# Substitutions in a minibinder against GTP-dependent dephospho-CoA kinase

A phenylalanine at the end of a short helix is the most distinctive residue of the site considered here, on the GTP-dependent dephospho-CoA kinase of the Stenosarchaea group. A helical minibinder of 72 residues was varied against this surface. Structures and effects alike came from computation rather than experiment.

Target sequence: MKLTPTVEAILKRPLGVLIRGDPPQPYGILSMSFGHELPIVAVGDVVTKSLEDEGITPILSIFDGHTKRRSMNTAEELRAKADMVVSNPRSAITRELWDAIKHCDFNYRKLFIDGEEDLATLPAILFAPEGSLVVYGQPDEGIVVVHITDEKRDEVRSILAMMEGETWN

Starting binder sequence: MREEEQRLREEEMIKRYKEQIREFMKELDPEERERFREFAESLKKMGISEYDYYKIVWRAALYMFLEERRRQ

Each variant was built on and compared with the best design up to that point, termed the reference. Substitutions were carried forward only where stated.

## 1. S42F+I56Q

Binder Ser42, in helix 2, rested against target Val17, and binder Ile56, in helix 3, against target Ser33 and Phe34. S42F+I56Q was expected to weaken binding. The variant could not be placed reliably on the target, and neither substitution could be singled out.

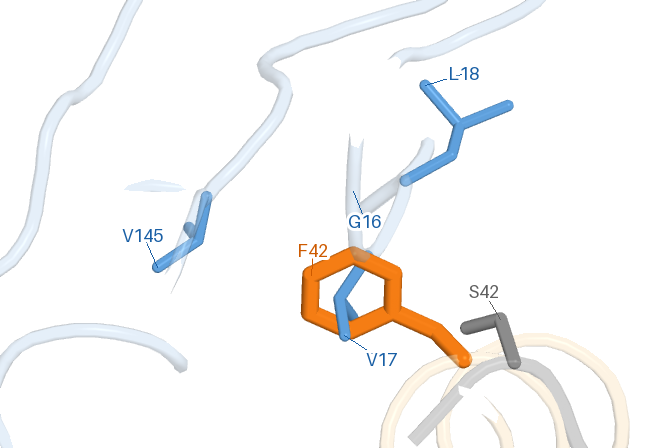
S42F overlaid on the earlier pose, with the old side chain gray, the new one orange, and target residues including Val17 and Val145 blue. Here and below, any dashes link polar atoms that lie close in one sampled model; the text counts only contacts that most of the models share.

## 2. E38K+I56L

E38K reversed a charge that paired with target Arg20, while I56L reshaped the side chain facing target Ser33 and Phe34. Swapping in both gave a far weaker predicted binder, with no dependable binding mode. Repulsion between lysine and arginine, or a poorly fitting leucine, may have contributed.

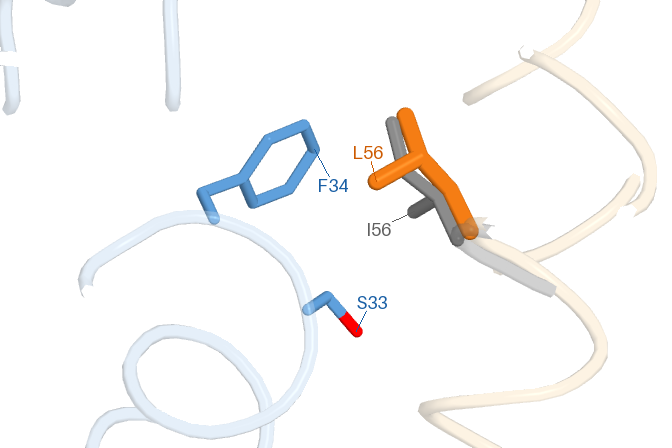
I56L beside target Ser33 and Phe34.

## 3. R35Q

Binder Arg35, in helix 2, hydrogen-bonded to the target at Gln25 and the backbone of Arg20. With R35Q, predicted affinity stayed near that of the reference. Glutamine lost both bonds but lay against target Arg20, which perhaps compensated.

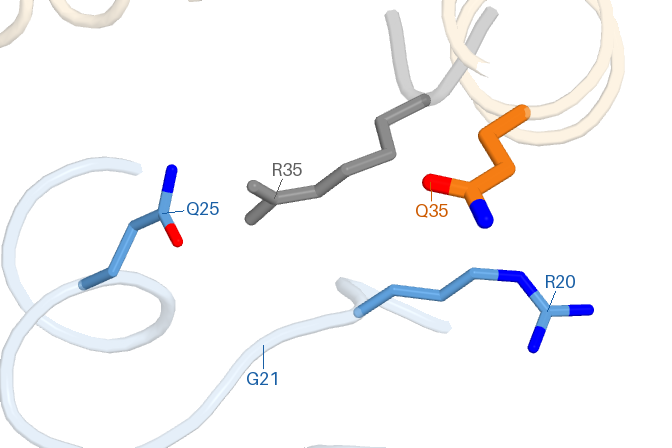
R35Q with target Arg20, Gly21 and Gln25.

## 4. E38L

Binder Glu38, in helix 2, lay along target Arg20 and formed a salt bridge with it. E38L was expected to leave binding essentially unchanged. Leucine preserved the packing without the charge, suggesting that the salt bridge was dispensable.

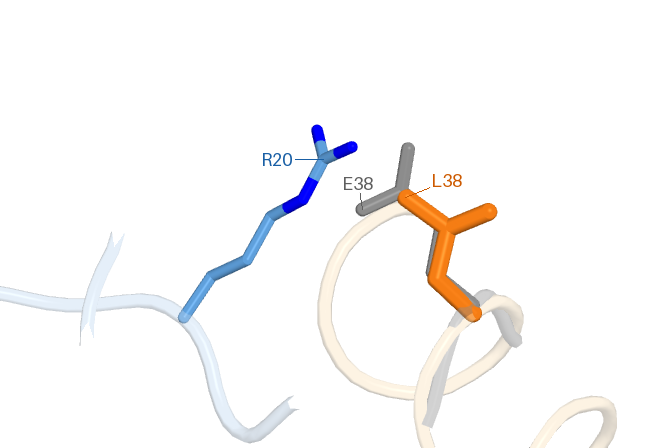
E38L next to target Arg20.

## 5. S42I+R59Y

Binder Ser42 touched target Val17, and binder Arg59, in helix 3, lay across target Met32 and Ser33. Introducing S42I+R59Y left a much weaker binder in the prediction. No reliable complex emerged; the branched isoleucine or the rigid ring may have fitted badly where a small or flexible residue had been.

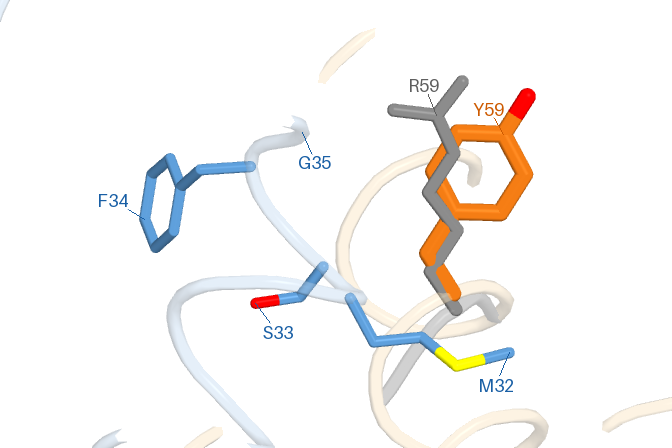
R59Y superimposed on the earlier pose, near target Met32, Ser33 and Phe34.

## 6. I56A

I56A shortened the binder side chain that met target Ser33 and Phe34. Computed affinity improved, and the variant became the reference. Ala56 still touched target Phe34 and made a backbone hydrogen bond to target Ser33. Further along helix 3, binder Tyr63 reached target Gln25, and binder Met64 reached target Ile29. The smaller residue probably let the binder helix settle closer to the target helix.

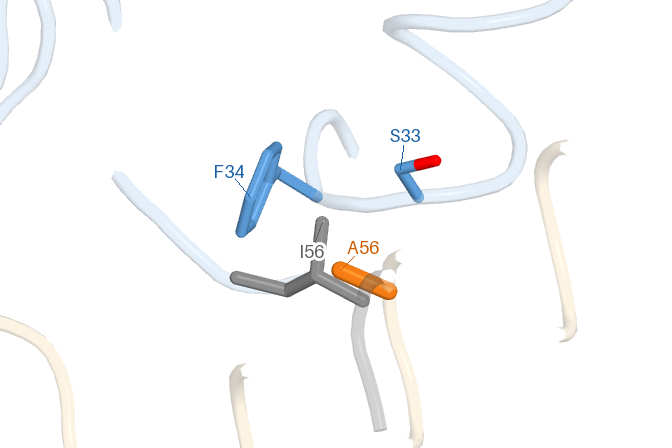
I56A facing target Ser33 and Phe34.

## 7. L62V+Y63Q

In binder helix 3, Leu62 contacted target Met32, and Tyr63 covered target Gln25, Gly28, Ile29 and Met32. L62V+Y63Q was expected to weaken binding greatly, and the binder's placement became uncertain. A glycine leaves a hollow on a helix that a flat ring can fill, so losing tyrosine was a plausible cause, although valine's shorter reach could also have mattered.

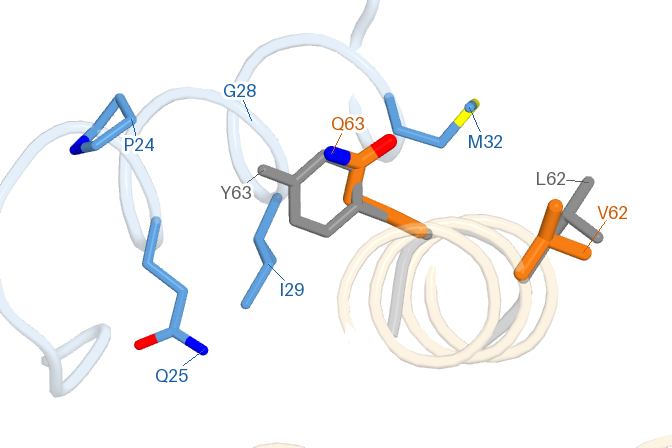
L62V+Y63Q with target Gln25, Gly28, Ile29 and Met32.

## 8. W58S

Binder Trp58, in helix 3, had no persistent contact with the target. Swapping in W58S produced a stronger predicted binder, and the substitution was kept alongside I56A. Ser58 did not engage the target either, but contacts seen in the starting design returned: binder Arg35 bonded to the backbone of target Arg20, and binder Phe39 met target Ile29. Binder Arg59 withdrew from target Ser33. The effect was presumably indirect, and the contacts did not reveal its mechanism.

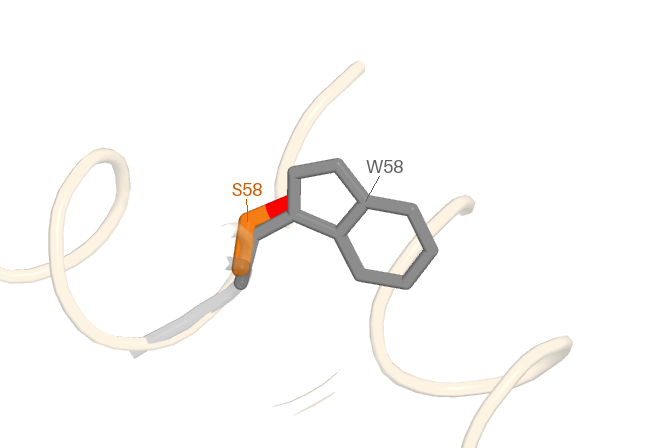
W58S, with no target residue near enough to be drawn.

## 9. R35G+K55E

Binder Arg35 hydrogen-bonded to target Arg20 and Gln25, while binder Lys55, in helix 3, formed a salt bridge with target Glu37. Under R35G+K55E, modelled affinity fell far below the reference. Neither new residue held a contact. Binder Ile48 and Ala56 also left target Phe34, and binder Arg59 lost its own bridge to target Glu37. Charge repulsion at that glutamate and a helix loosened by glycine were both plausible causes.

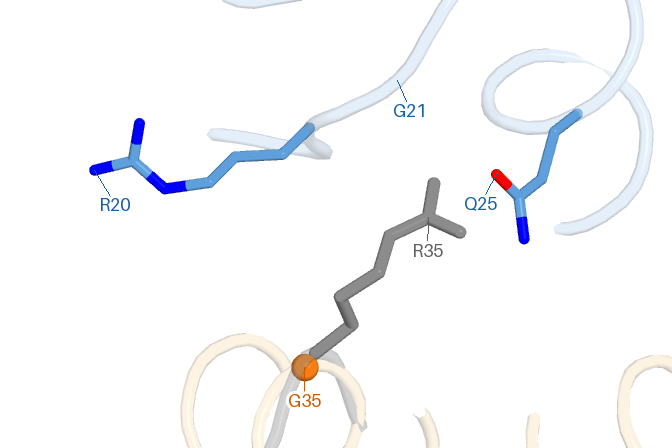
R35G near target Arg20, Gly21 and Gln25.

## 10. R35V+R59T

This variant replaced binder Arg35, the partner of target Arg20 and Gln25, and binder Arg59, which touched target Met32 and paired with target Glu37. R35V+R59T was expected to weaken binding severely. No trustworthy arrangement was found. Short, beta-branched residues probably lacked arginine's reach, and they also suit helices less well.

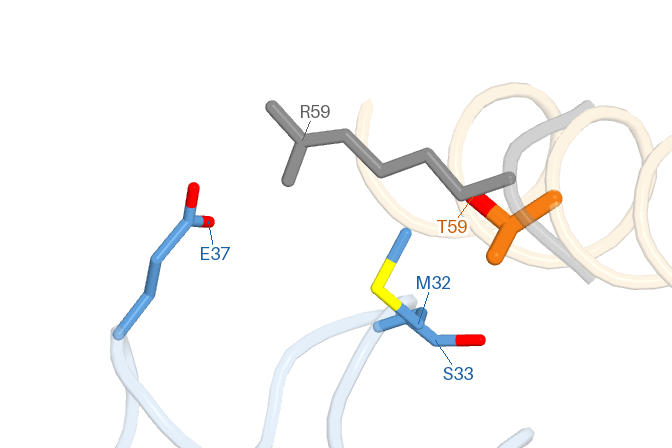
R59T with target Met32, Ser33 and Glu37.

## 11. S42D+L43F

Binder Ser42 and Leu43, in helix 2, both met target Val17, and the leucine also reached target Phe34. Introducing S42D+L43F left an about equally good binder by prediction. Both positions kept their partners and Phe43 added target Ile19, but binder Phe39 lost target Val17. Hydrophobic packing seemed merely to have been redistributed.

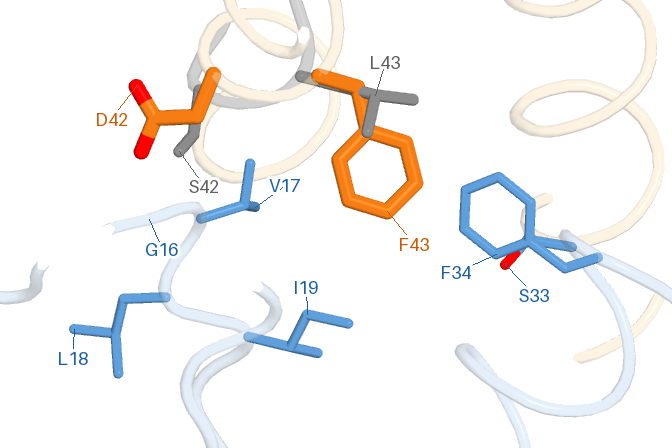
S42D+L43F near target Val17, Ile19 and Phe34.

## 12. G47P+Y63R

Gly47, in a binder loop, only grazed target His147, whereas binder Tyr63 lay along the target helix from Gln25 to Met32. Predicted affinity diminished with G47P+Y63R. Arg63 bonded to the backbone of target Gly28 and paired with target Glu54, staying on Met32 but leaving Gln25 and Ile29. Pro47 brushed target His147 and Thr149, and binder Met46 lost its backbone hydrogen bond to that histidine. The new polar contacts apparently did not offset the lost ring, the stiffened loop, or both.

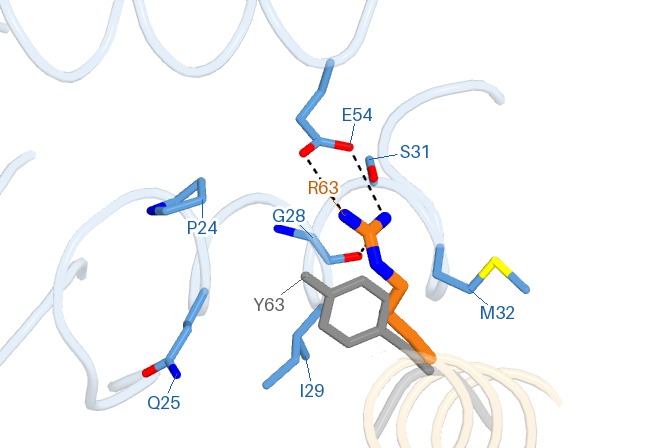
Y63R among target Gln25, Gly28, Ile29, Met32 and Glu54.

## 13. S42F+Y63F

S42F enlarged the binder residue on target Val17, and Y63F removed the hydroxyl from the ring covering target Gln25, Gly28, Ile29 and Met32. Together they were expected to weaken binding sharply. The complex could not be modelled with confidence, as in every variant with a bulky hydrophobic residue at binder position 42. This suggested crowding there, without excluding a role for the hydroxyl.

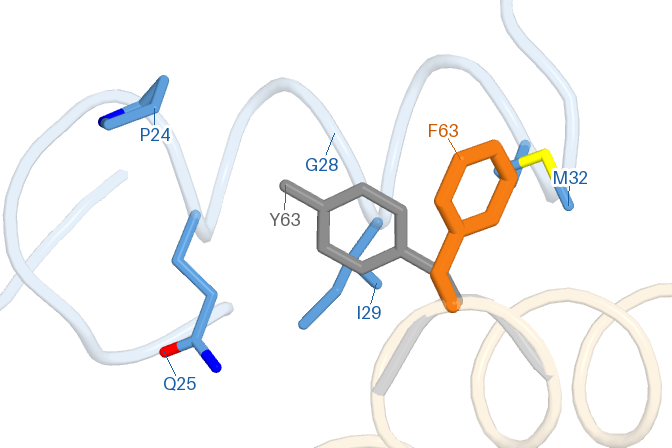
Y63F overlaid on the earlier pose, with target Gln25, Gly28, Ile29 and Met32.

## 14. L43K+Y63F

Binder Leu43 sat against target Val17 and Phe34, and binder Tyr63 against the helix around target Gly28. Swapping in L43K+Y63F gave a far weaker predicted binder with no well-defined position. Burying lysine among hydrophobic residues was probably costly, although Y63F, shared with the preceding variant, could also have been responsible.

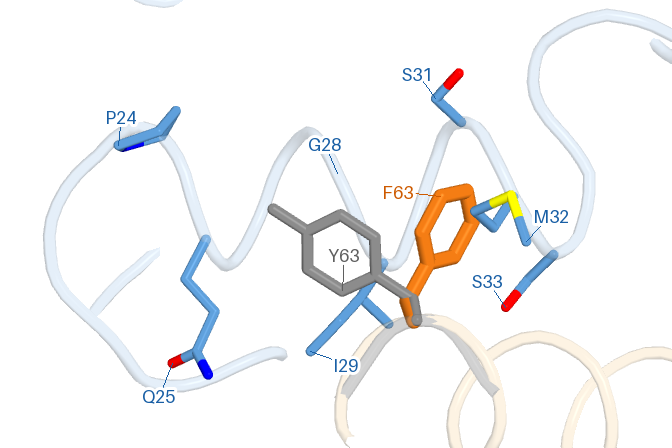
Y63F laid onto the earlier pose, near target Gln25, Gly28, Ile29 and Met32.

## 15. L43W

L43W alone replaced the binder leucine touching target Val17 and Phe34. Computed affinity dropped far below the reference. Tryptophan kept both partners, but binder Met46 left target Phe34, and the hydrogen bonds from binder Arg35 to target Arg20 and from binder Ala56 to target Ser33 disappeared. The indole, larger than the phenyl ring tolerated earlier, probably wedged the surfaces apart.

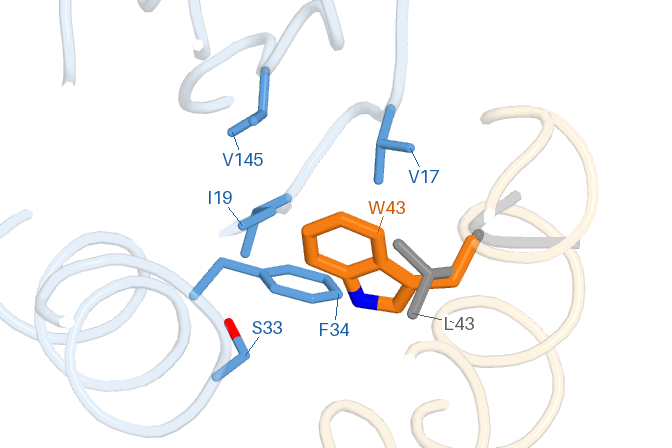
L43W with target Val17, Ile19, Phe34 and Val145.

## 16. A56V

Binder Ala56 nestled against target Ser33 and Phe34, with a backbone hydrogen bond to the serine. A56V was expected to weaken binding greatly. Valine kept the packing but lost the bond; binder Ile48 left target Phe34, while binder Arg59 regained target Ser33. Together with I56A, this implied little room for a branched side chain here.

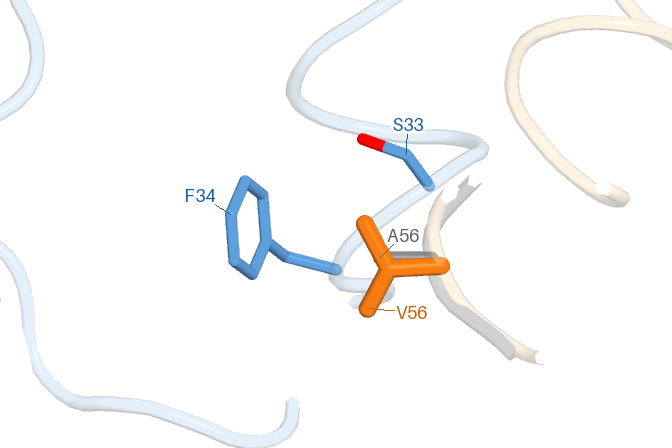
A56V against target Ser33 and Phe34.

## 17. L43A+E67D

Binder Leu43 contacted target Val17 and Phe34, and binder Glu67, in helix 3, touched and hydrogen-bonded to target Gln25. Introducing L43A+E67D yielded a stronger predicted binder, which became the reference. Asp67 kept the hydrogen bond, although binder Ala56 lost its bond to target Ser33. Ala43 only skimmed target Val17, and binder Phe39 now reached target Phe34. Alanine may have made room for these rings to meet, but its contribution was not isolated.

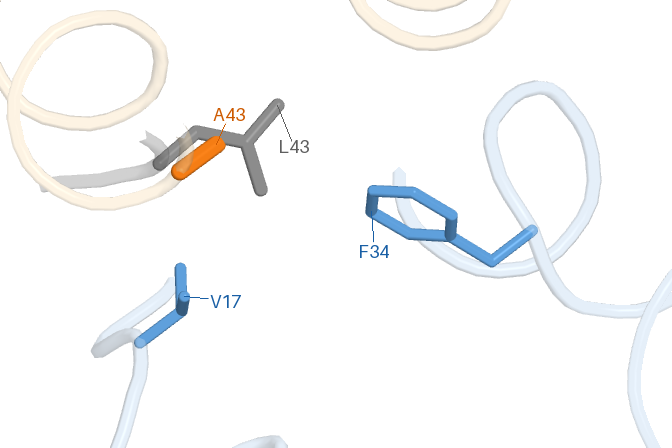
L43A beside target Val17 and Phe34.

## 18. D52L+A60G

In binder helix 3, Asp52 had no lasting target contact, and Ala60 lightly touched target Ile29 and Ser33. Predicted affinity improved with D52L+A60G, and both were retained. Leu52 lay against Glu37 and Leu38 in a target loop, while Gly60 grazed target Ser33. Binder Lys55 gained packing against target Glu37, binder Met64 reached target Gln25, and binder Ala56 recovered its bond to target Ser33. Added hydrophobic contact, removal of an acid near target Glu37 and a closer approach at glycine could each have helped.

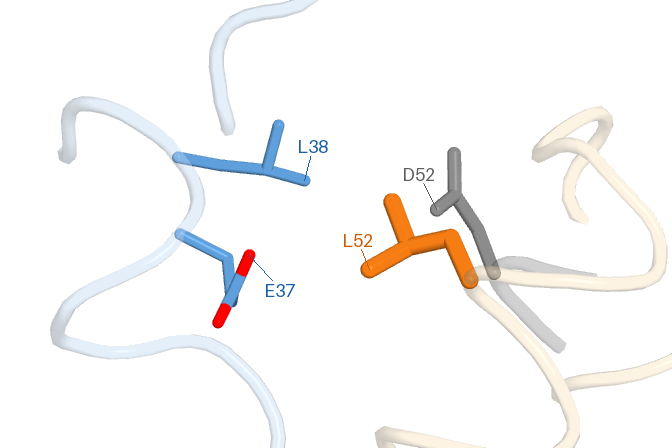
D52L with target Glu37 and Leu38.

## The resulting design and the target's preferences

The best design carried L43A+D52L+I56A+W58S+A60G+E67D. It was predicted to bind far better than the starting design, and its interface was modelled with confidence.

Final binder sequence: MREEEQRLREEEMIKRYKEQIREFMKELDPEERERFREFAESAKKMGISEYLYYKAVSRGALYMFLDERRRQ

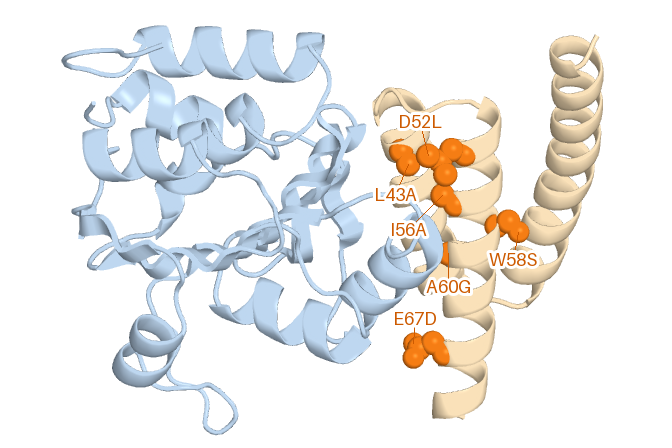
The final complex, with the target pale blue, the binder pale orange and side chains differing from the start as orange spheres.

The predictions favored a hydrophobic core in which binder Phe39, Met46 and Ile48 surrounded target Phe34 and extended onto the neighboring strands. Binder Leu62, Tyr63 and Met64 covered the target helix from Gln25 to Met32. At the margins, binder Arg35 and Asp67 hydrogen-bonded to target Gln25, binder Arg59 lay on target Met32, and binder Leu52 and Lys55 supplied a hydrophobic and a positive side chain near target Glu37. Beside target Arg20, charge appeared optional, since glutamine at binder position 35 or leucine at 38 was tolerated.

The predictions disfavored tryptophan at binder position 43 and branched residues at 56. On the less certain evidence of paired substitutions, they also disfavored hydrophobic bulk at 42, lysine at 38 or 43, glutamate at 55, glycine or valine at 35, and replacement of Arg59 or Tyr63. Above all, they favored small side chains where the binder approached target Ser33 and Phe34: most clearly alanine at 56, with alanine at 43 and glycine at 60 fitting the same pattern.